# Designing a minibinder for a Streptomyces polymerase nucleotidyl transferase domain-containing protein

Our target, possibly one domain of the full protein, has this sequence: MRLSTSYLPEPDLATELLPPGRYAMSLEQMHDEFVASTGSAIRQAIWEEWTQHRAIVEAWTGEISRMWVGGSFVSRKPDPSDVDVTYLVRAEVFDRLDAEALSYLDDVTLRGWCVDHHMRVDALLLRLPKRVPVSQMVPSLLQPGEGDSYRDLGLYDEVWQCTKAHSVGELPGEMRRGYVEVRL

Our starting minibinder has this one: MTENDKKLKEEYRKKVEKYNKLIEKYPDPKSPEFNELAEEAVYGYMFLKDYINDAEDYGISIPEKLLFLLEELKKILAELRRKRYGKSSFI

Backbone model:
Amino acid sequence: MRLSTSYLPEPDLATELLPPGRYAMSLEQMHDEFVASTGSAIRQAIWEEWTQHRAIVEAWTGEISRMWVGGSFVSRKPDPSDVDVTYLVRAEVFDRLDAEALSYLDDVTLRGWCVDHHMRVDALLLRLPKRVPVSQMVPSLLQPGEGDSYRDLGLYDEVWQCTKAHSVGELPGEMRRGYVEVRL
Amino acid sequence: MTENDKKLKEEYRKKVEKYNKLIEKYPDPKSPEFNELAEEAVYGYMFLKDYINDAEDYGISIPEKLLFLLEELKKILAELRRKRYGKSSFI
Repeated sequence: MRLSTSYLPEPDLATELLPPGRYAMSLEQMHDEFVASTGSAIRQAIWEEWTQHRAIVEAWTGEISRMWVGGSFVSRKPDPSDVDVTYLVRAEVFDRLDAEALSYLDDVTLRGWCVDHHMRVDALLLRLPKRVPVSQMVPSLLQPGEGDSYRDLGLYDEVWQCTKAHSVGELPGEMRRGYVEVRL
Repeated sequence: MTENDKKLKEEYRKKVEKYNKLIEKYPDPKSPEFNELAEEAVYGYMFLKDYINDAEDYGISIPEKLLFLLEELKKILAELRRKRYGKSSFI
């Protein structure tokens, strides 16, 4: 409660977006900031739909470690059309998923599936790298595939701080907005 | 459908075709070329999604085929993840 509104920086006046950065919030803080305080019935409905979607994803993964929430939902725009979420799943959890579970998770994160089930959620799934001591965070010491997992993590952190000002195929521009991280 | 919408549709249709062919050509997910493809696909998805979100937020109609191309980009992202971290639909 105390940290949700007083701790976030002022949005940019021209764009109504958070300044660049990854802002840690609890689900309660996020709800207070982007739903309850807004008085938006649309935001409340999207939140309830996202809650259902998260439960579906968690039922198949077993756990979700973190969520990154970006886009207009984490802005001062009055009525966003959906919520953009990336579900981050620990390596050990992700690596135990069989082909059936992965195929189902791919399906339920498609926009078409969410629309058919009346959920205004646009979701992505990202594998977190295995935790290692800092002294082992070098390419020659990482287990196969972990370097790629670290690279993907950095890429998605960069992407959620970019604005639509990027043209398709251009190099990443300056970070132009912030996003929210929810730790579960 | 506006001229901007037609231009975006054609651009993304060409990108989806290009990405699918590149994924088949570069089966080694550790190659620099595969990494470049993965990076380009994520930025392409994000830009198209932001364009679509902005239009929908302002009540502007988006052609169905542009929404279909967004879905195709998501499928490309899923396939890149599968090739990199293990379970291919072909194993």

The structures and binding effects we follow are model predictions, and experiments might show something different.

## 1. K49Y + K87I

We begin with the binder's K49, in helix 2, which forms salt bridges with target D82, D84 and D122. Its partner substitution replaces K87, a loop residue that hydrogen-bonds to the backbone of target L97 and rests against L102.

Predicted affinity falls sharply, and we keep the starting sequence. The variant has no reliable modelled pose. Removing a positive charge from an aspartate cluster is a plausible cause, though either substitution could contribute.

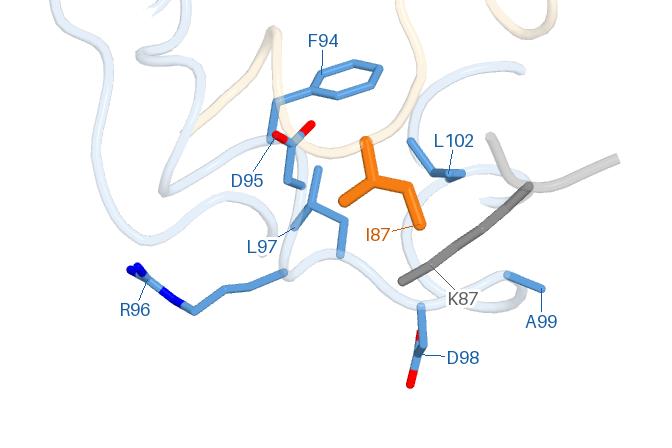
K87I, overlaid on the earlier pose near target D95, L97 and L102, with the old side chain gray, the new one orange and target residues blue. Dashes in these pictures mark polar contacts in a single prediction; a bond that most other predictions lack is treated as absent in the text.

## 2. R84Q + Y85F

In binder helix 3, R84 pairs with target D148 and D152, although it also lies near the positive R151. Next door, Y85 packs against target F94 and R127 and hydrogen-bonds to D152.

These substitutions are expected to reduce affinity greatly, so the parent sequence stays. Again, no dependable pose emerges. Glutamine lacks the charge and phenylalanine the hydroxyl, so together they probably weaken the hold on D152.

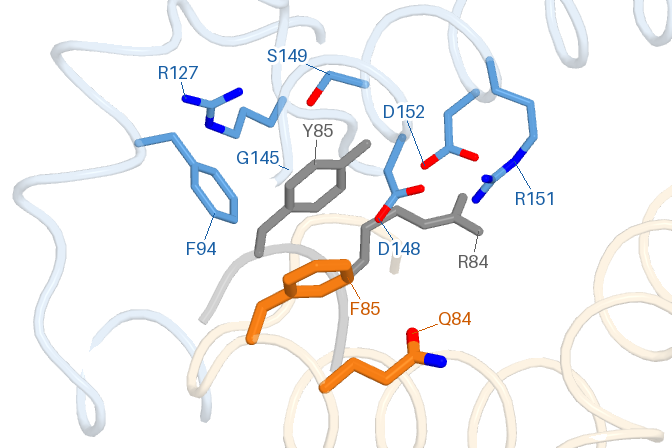
R84Q + Y85F beside target F94, R127, D148 and D152.

## 3. F47E + K74S

Binder F47, in helix 2, lies against target loop residues H166, S167 and V168. K74, in helix 3, forms a salt bridge with target D122 and hydrogen-bonds to the backbone of T109 and A123.

Predicted affinity rises, and both substitutions enter the parent sequence. E47 packs against target A165, while S74 only grazes T109, L110 and R111. Binder E40 and Y43 pick up contacts with target V168 and H166, so that loop may settle better without the phenyl ring. This step alone cannot separate the two effects.

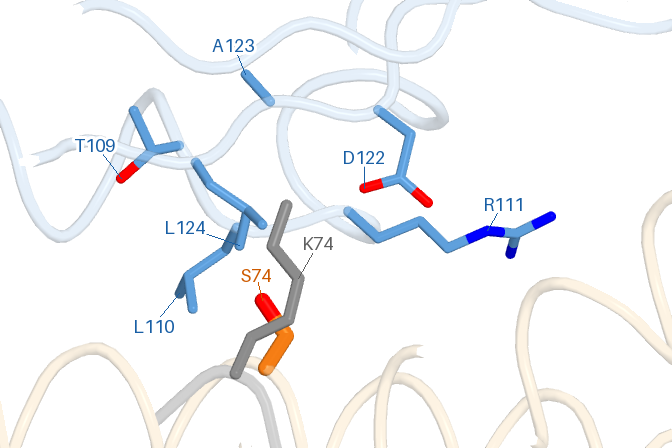
K74S near target T109, L110, D122 and A123.

## 4. V42I + K65E

V42, in binder helix 2, sits on a hydrophobic patch made by target L155, Y156 and V159. K65, in helix 3, has no lasting target contact.

The pair is expected to enhance affinity, and we carry both forward. I42 touches the same patch, E65 still makes no stable contact, and binder N53 gains a hydrogen bond to target D82. Isoleucine's extra carbon may fill the patch better, but the charge reversal could also matter.

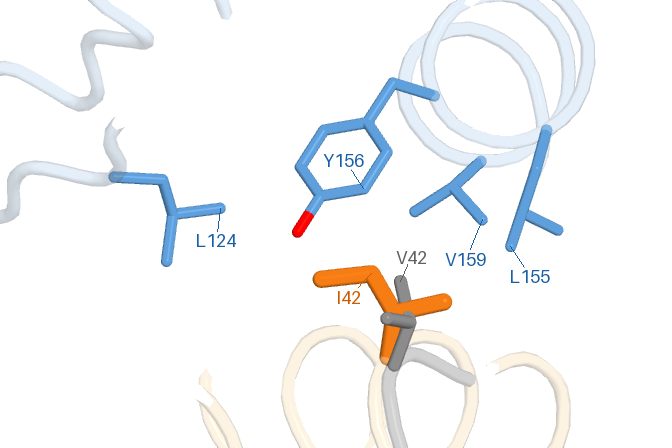
V42I against target L155, Y156 and V159.

## 5. N35Q + E47R

Both positions belong to binder helix 2. N35 hydrogen-bonds to target R151, and E47 now just brushes target K164.

Here predicted affinity falls, and we retain the parent sequence. Q35 only skims target D148 and R151, and R47 barely reaches A165 and H166. The longer amide may be poorly placed for hydrogen bonding, and arginine may be less welcome than glutamate near K164.

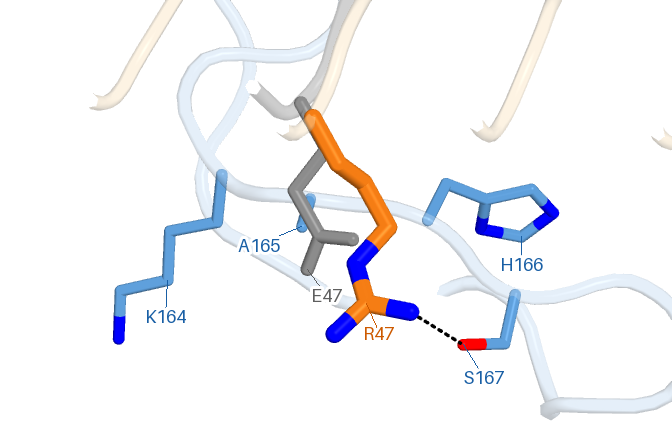
E47R beside target K164, A165 and H166.

## 6. R81I + G86S

Binder R81, in helix 3, does two jobs: it packs against target F94 and L125 and forms a salt bridge with D106. G86, in the following loop, lightly touches target L102.

This combination is expected to reduce affinity and is set aside. I81 makes only glancing contacts, and S86 has no steady partner. Isoleucine probably lacks the reach and charge this site favors, although losing glycine's flexibility could hurt too.

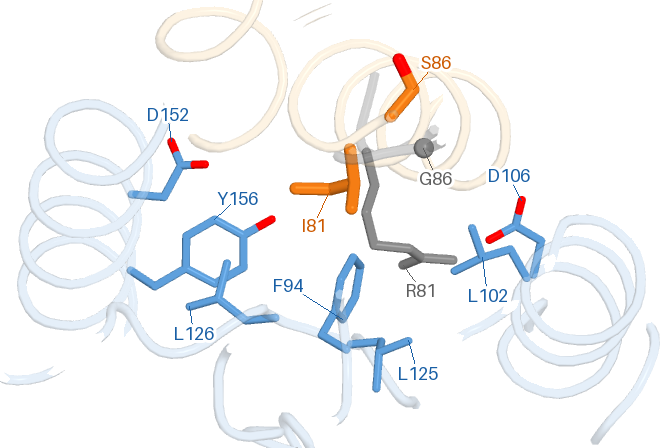
R81I + G86S near target F94, L102, D106 and L125.

## 7. Y51F

This step removes just a hydroxyl from Y51, a helix 2 residue of the binder with no persistent target contact.

Predicted affinity drops, so tyrosine stays. F51 makes no steady contact either, while binder N53 loses its hydrogen bond to target D82. The effect may be indirect, since the contacts at position 51 do not explain it.

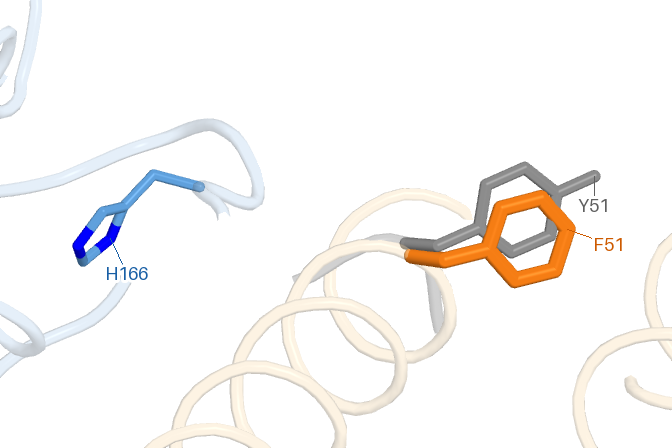
Y51F with target H166.

## 8. D50N

D50, in binder helix 2, forms a salt bridge with target R177. Asparagine offers a similar shape without the charge.

Predicted affinity is essentially unchanged, and we keep D50. N50 hydrogen-bonds to R177, while binder K49 trades its salt bridge to target D82 for packing against D84. A neutral polar partner apparently serves R177 about as well.

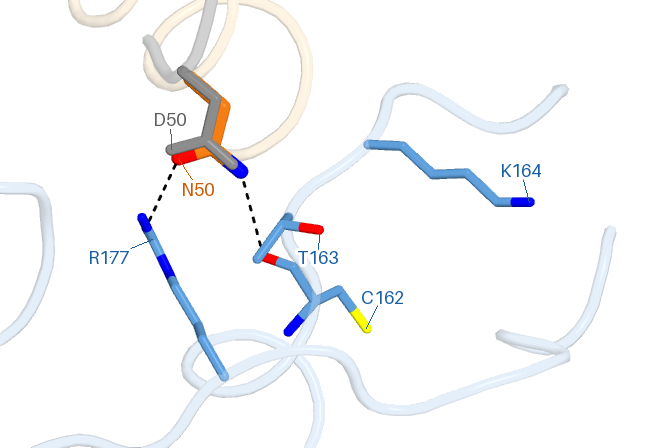
D50N near target K164 and R177.

## 9. Y51Q + N53Y

We return to binder Y51, which has no steady target partner, and also replace N53, its helix 2 neighbor, which hydrogen-bonds to target D82 and D84.

A large fall in predicted affinity leaves the parent sequence in place. Q51 remains without stable contacts. Y53 packs against and hydrogen-bonds to target D82 and R111, but the bond to D84 disappears, as does binder K49's salt bridge to D82. The ring may crowd this polar network, though replacing Y51 may share the blame.

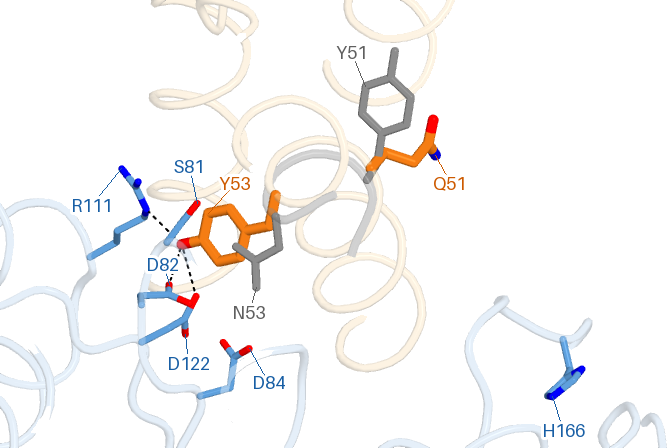
Y51Q + N53Y with target D82, D84, R111 and H166.

## 10. E71L

In the parent sequence, E71 of binder helix 3 hydrogen-bonds to the backbone of target G112.

Leucine here is expected to reduce affinity severely, so we keep glutamate. L71 packs against target R111 and G112 but cannot make that bond. Over in helix 2, binder N53, D54 and D57 lose their links to target D84, K77 and S72, respectively. E71 may therefore help position the whole binder.

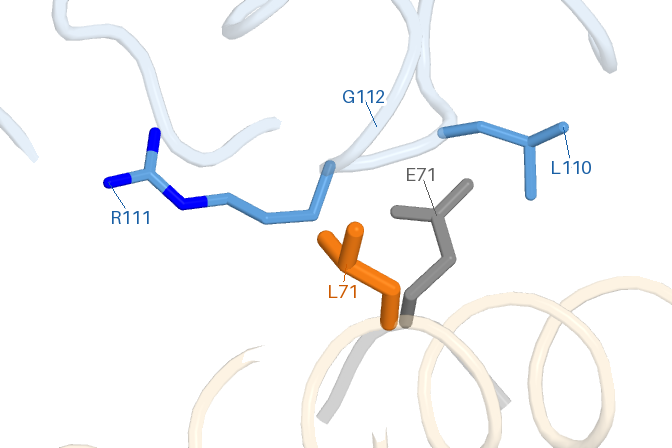
E71L beside target L110, R111 and G112.

## 11. L8A + Y85H

L8, in binder helix 1, makes no lasting target contact. Binder Y85 packs against target F94, R127 and S149, and hydrogen-bonds to D152 and the S149 backbone.

Predicted affinity declines, and neither substitution is kept. A8 has no steady contact, H85 barely meets F94, and the pose shifts, with binder N53 and D57 losing hydrogen bonds. Histidine is probably too short to bridge tyrosine's partners, though L8A could also disturb the binder's fold.

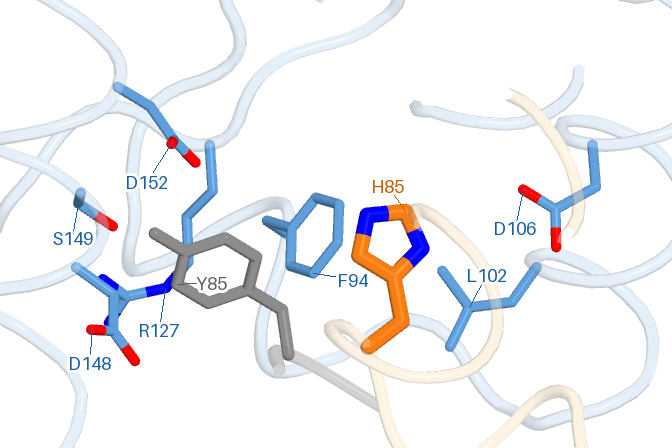
Y85H near target F94, R127, S149 and D152.

## 12. I60M

Next is I60, a binder loop residue with no stable target contact.

Predicted affinity holds about level, and the parent sequence stands. M60 finds no steady partner either, which probably explains why exchanging these hydrophobic side chains matters so little.

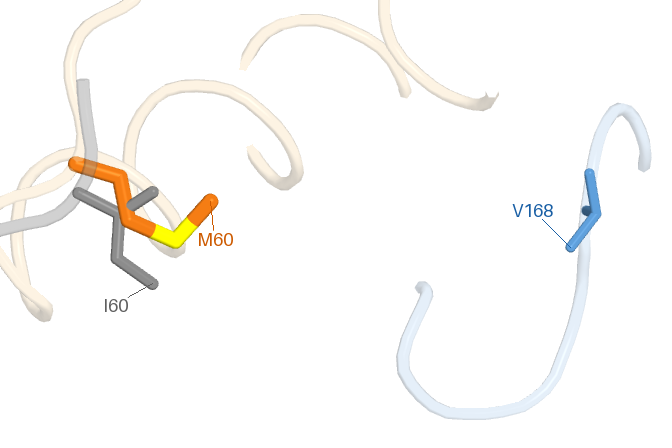
I60M with target V168.

## 13. T2N

T2 lies in the loop at the binder's N terminus and has no regular contact with the target.

There is no appreciable change in predicted affinity, so we leave threonine in place. N2 also stays unengaged. Binder E56 loses a hydrogen bond to target S81, apparently at little cost.

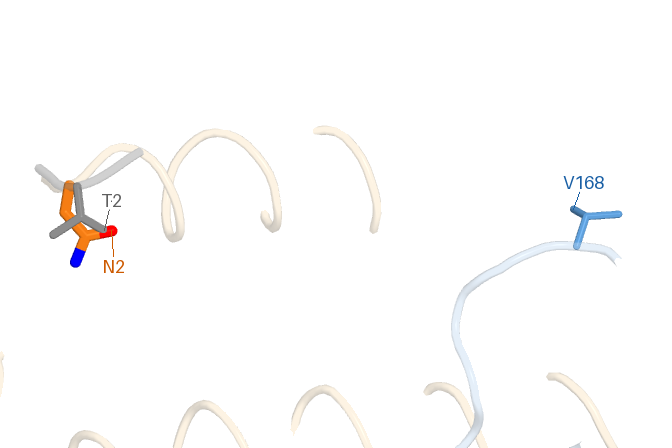
T2N with target V168.

## 14. D57E + R82F

Binder D57, in helix 2, hydrogen-bonds to target S72 and to both the side chain and backbone of S81, and pairs with K77. R82, in helix 3, packs against target D106 and forms a salt bridge with it.

Predicted affinity falls steeply, and we discard the pair. E57 keeps most of those links and adds packing against target P80, but loses the S81 side-chain bond. F82 hardly touches D106, and binder N53 lets go of target D84. The extra length at 57, the lost charge at 82, or both could be responsible.

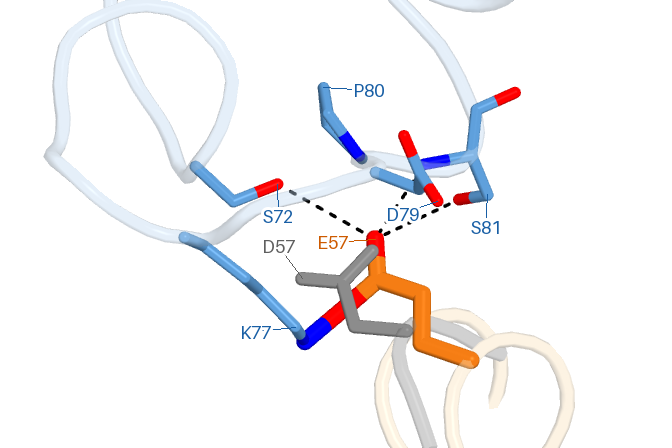
D57E among target S72, K77, P80 and S81.

## 15. S74K

S74, in binder helix 3, only brushes target L110 and R111. This substitution restores the starting lysine.

It is expected to enhance affinity, and K74 joins the parent sequence. Lysine regains its salt bridge to target D122 and its backbone hydrogen bonds to T109 and A123, and packs against L110. Binder E71 also recovers contacts with target L110 and R111. A long, positive side chain seems to suit this site, which suggests that F47E drove the gain in step 3 despite K74S.

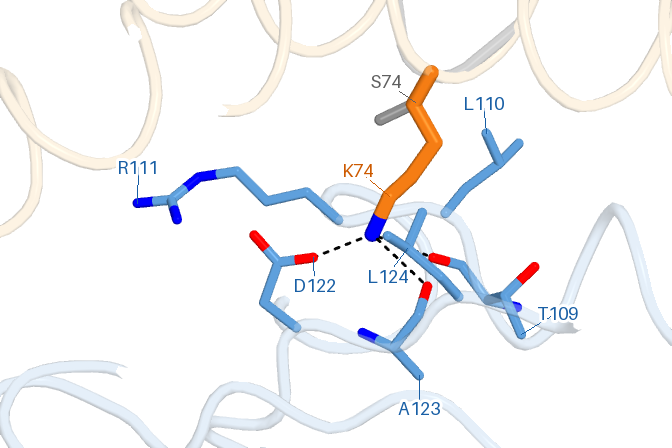
S74K among target T109, L110, D122 and A123.

## 16. R81K

Binder R81 still rests against target F94 and L125 while pairing with D106. This time the replacement is also positive.

Predicted affinity stays about the same, and we retain arginine. K81 preserves the F94 packing and D106 salt bridge, but not the L125 contact. Read alongside step 6, this suggests that length and charge matter more than arginine's particular head group.

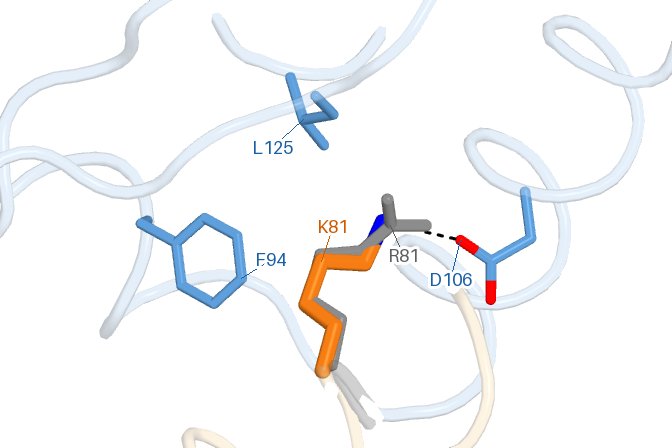
R81K beside target F94, D106 and L125.

## 17. N35F + D50F

In binder helix 2, N35 now only grazes target D148 and R151, while D50 maintains its salt bridge with target R177.

Together, the phenylalanines are expected to reduce affinity, so neither is adopted. F35 packs against target R151 and F50 against C162 and T163, but the link to R177 is gone. Since asparagine was tolerated at 50, the missing polar partner is a plausible cause, although N35F may contribute.

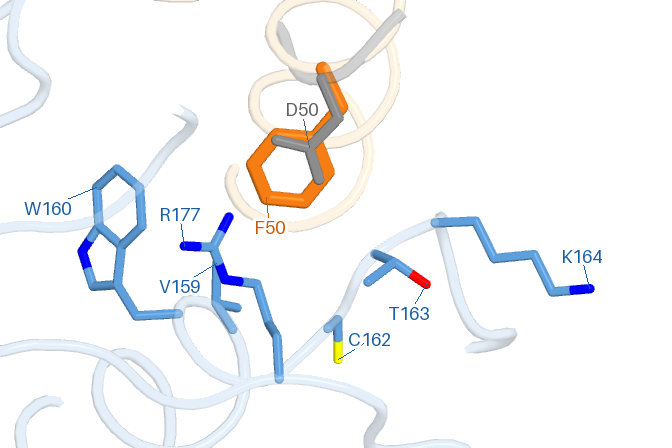
D50F near target C162, T163 and R177.

## What this target wants from a binder

The best design comes from step 15. It carries V42I + F47E + K65E, and its predicted affinity is far higher than the starting design's, with a confidently modelled interface.

Its sequence is: MTENDKKLKEEYRKKVEKYNKLIEKYPDPKSPEFNELAEEAIYGYMELKDYINDAEDYGISIPEELLFLLEELKKILAELRRKRYGKSSFI

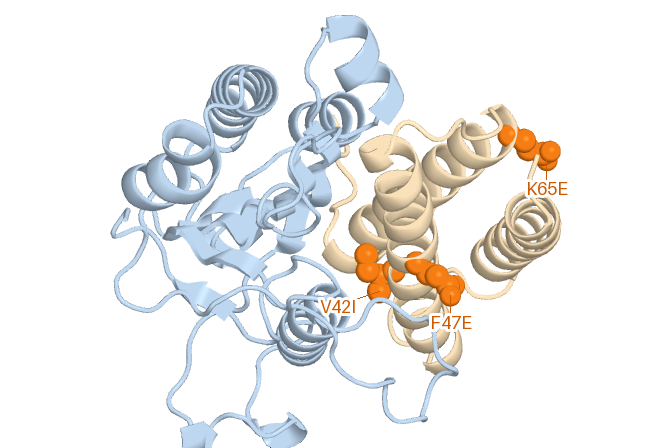
The final complex, with the target pale blue, the binder pale orange and side chains that differ from the start as orange spheres.

The predictions favor a hydrophobic patch supported by well-placed polar groups. In binder helix 2, I42, Y43 and M46 cover the target surface around L155 and V159. Glutamate appears preferable at 47. Along the same helix, the predictions favor positive K49 at the target's aspartate cluster, a polar residue at 50 for R177, compact N53 for D84, and short, acidic D57 for S72 and S81.

In helix 3, single substitutions give the clearest guidance: E71 to bond with the target backbone, K74 to reach D122, and arginine or lysine at 81 for F94 and D106. Paired substitutions suggest, less firmly, keeping R82 for target D106, and R84 and Y85 for D152.

Above all, the predictions argue against trading these polar links for hydrophobic or bulky side chains, even when new packing appears. Binder positions 2 and 60 tolerate the changes tried, but Y51 warns us that a residue without steady target contacts can still affect predicted affinity.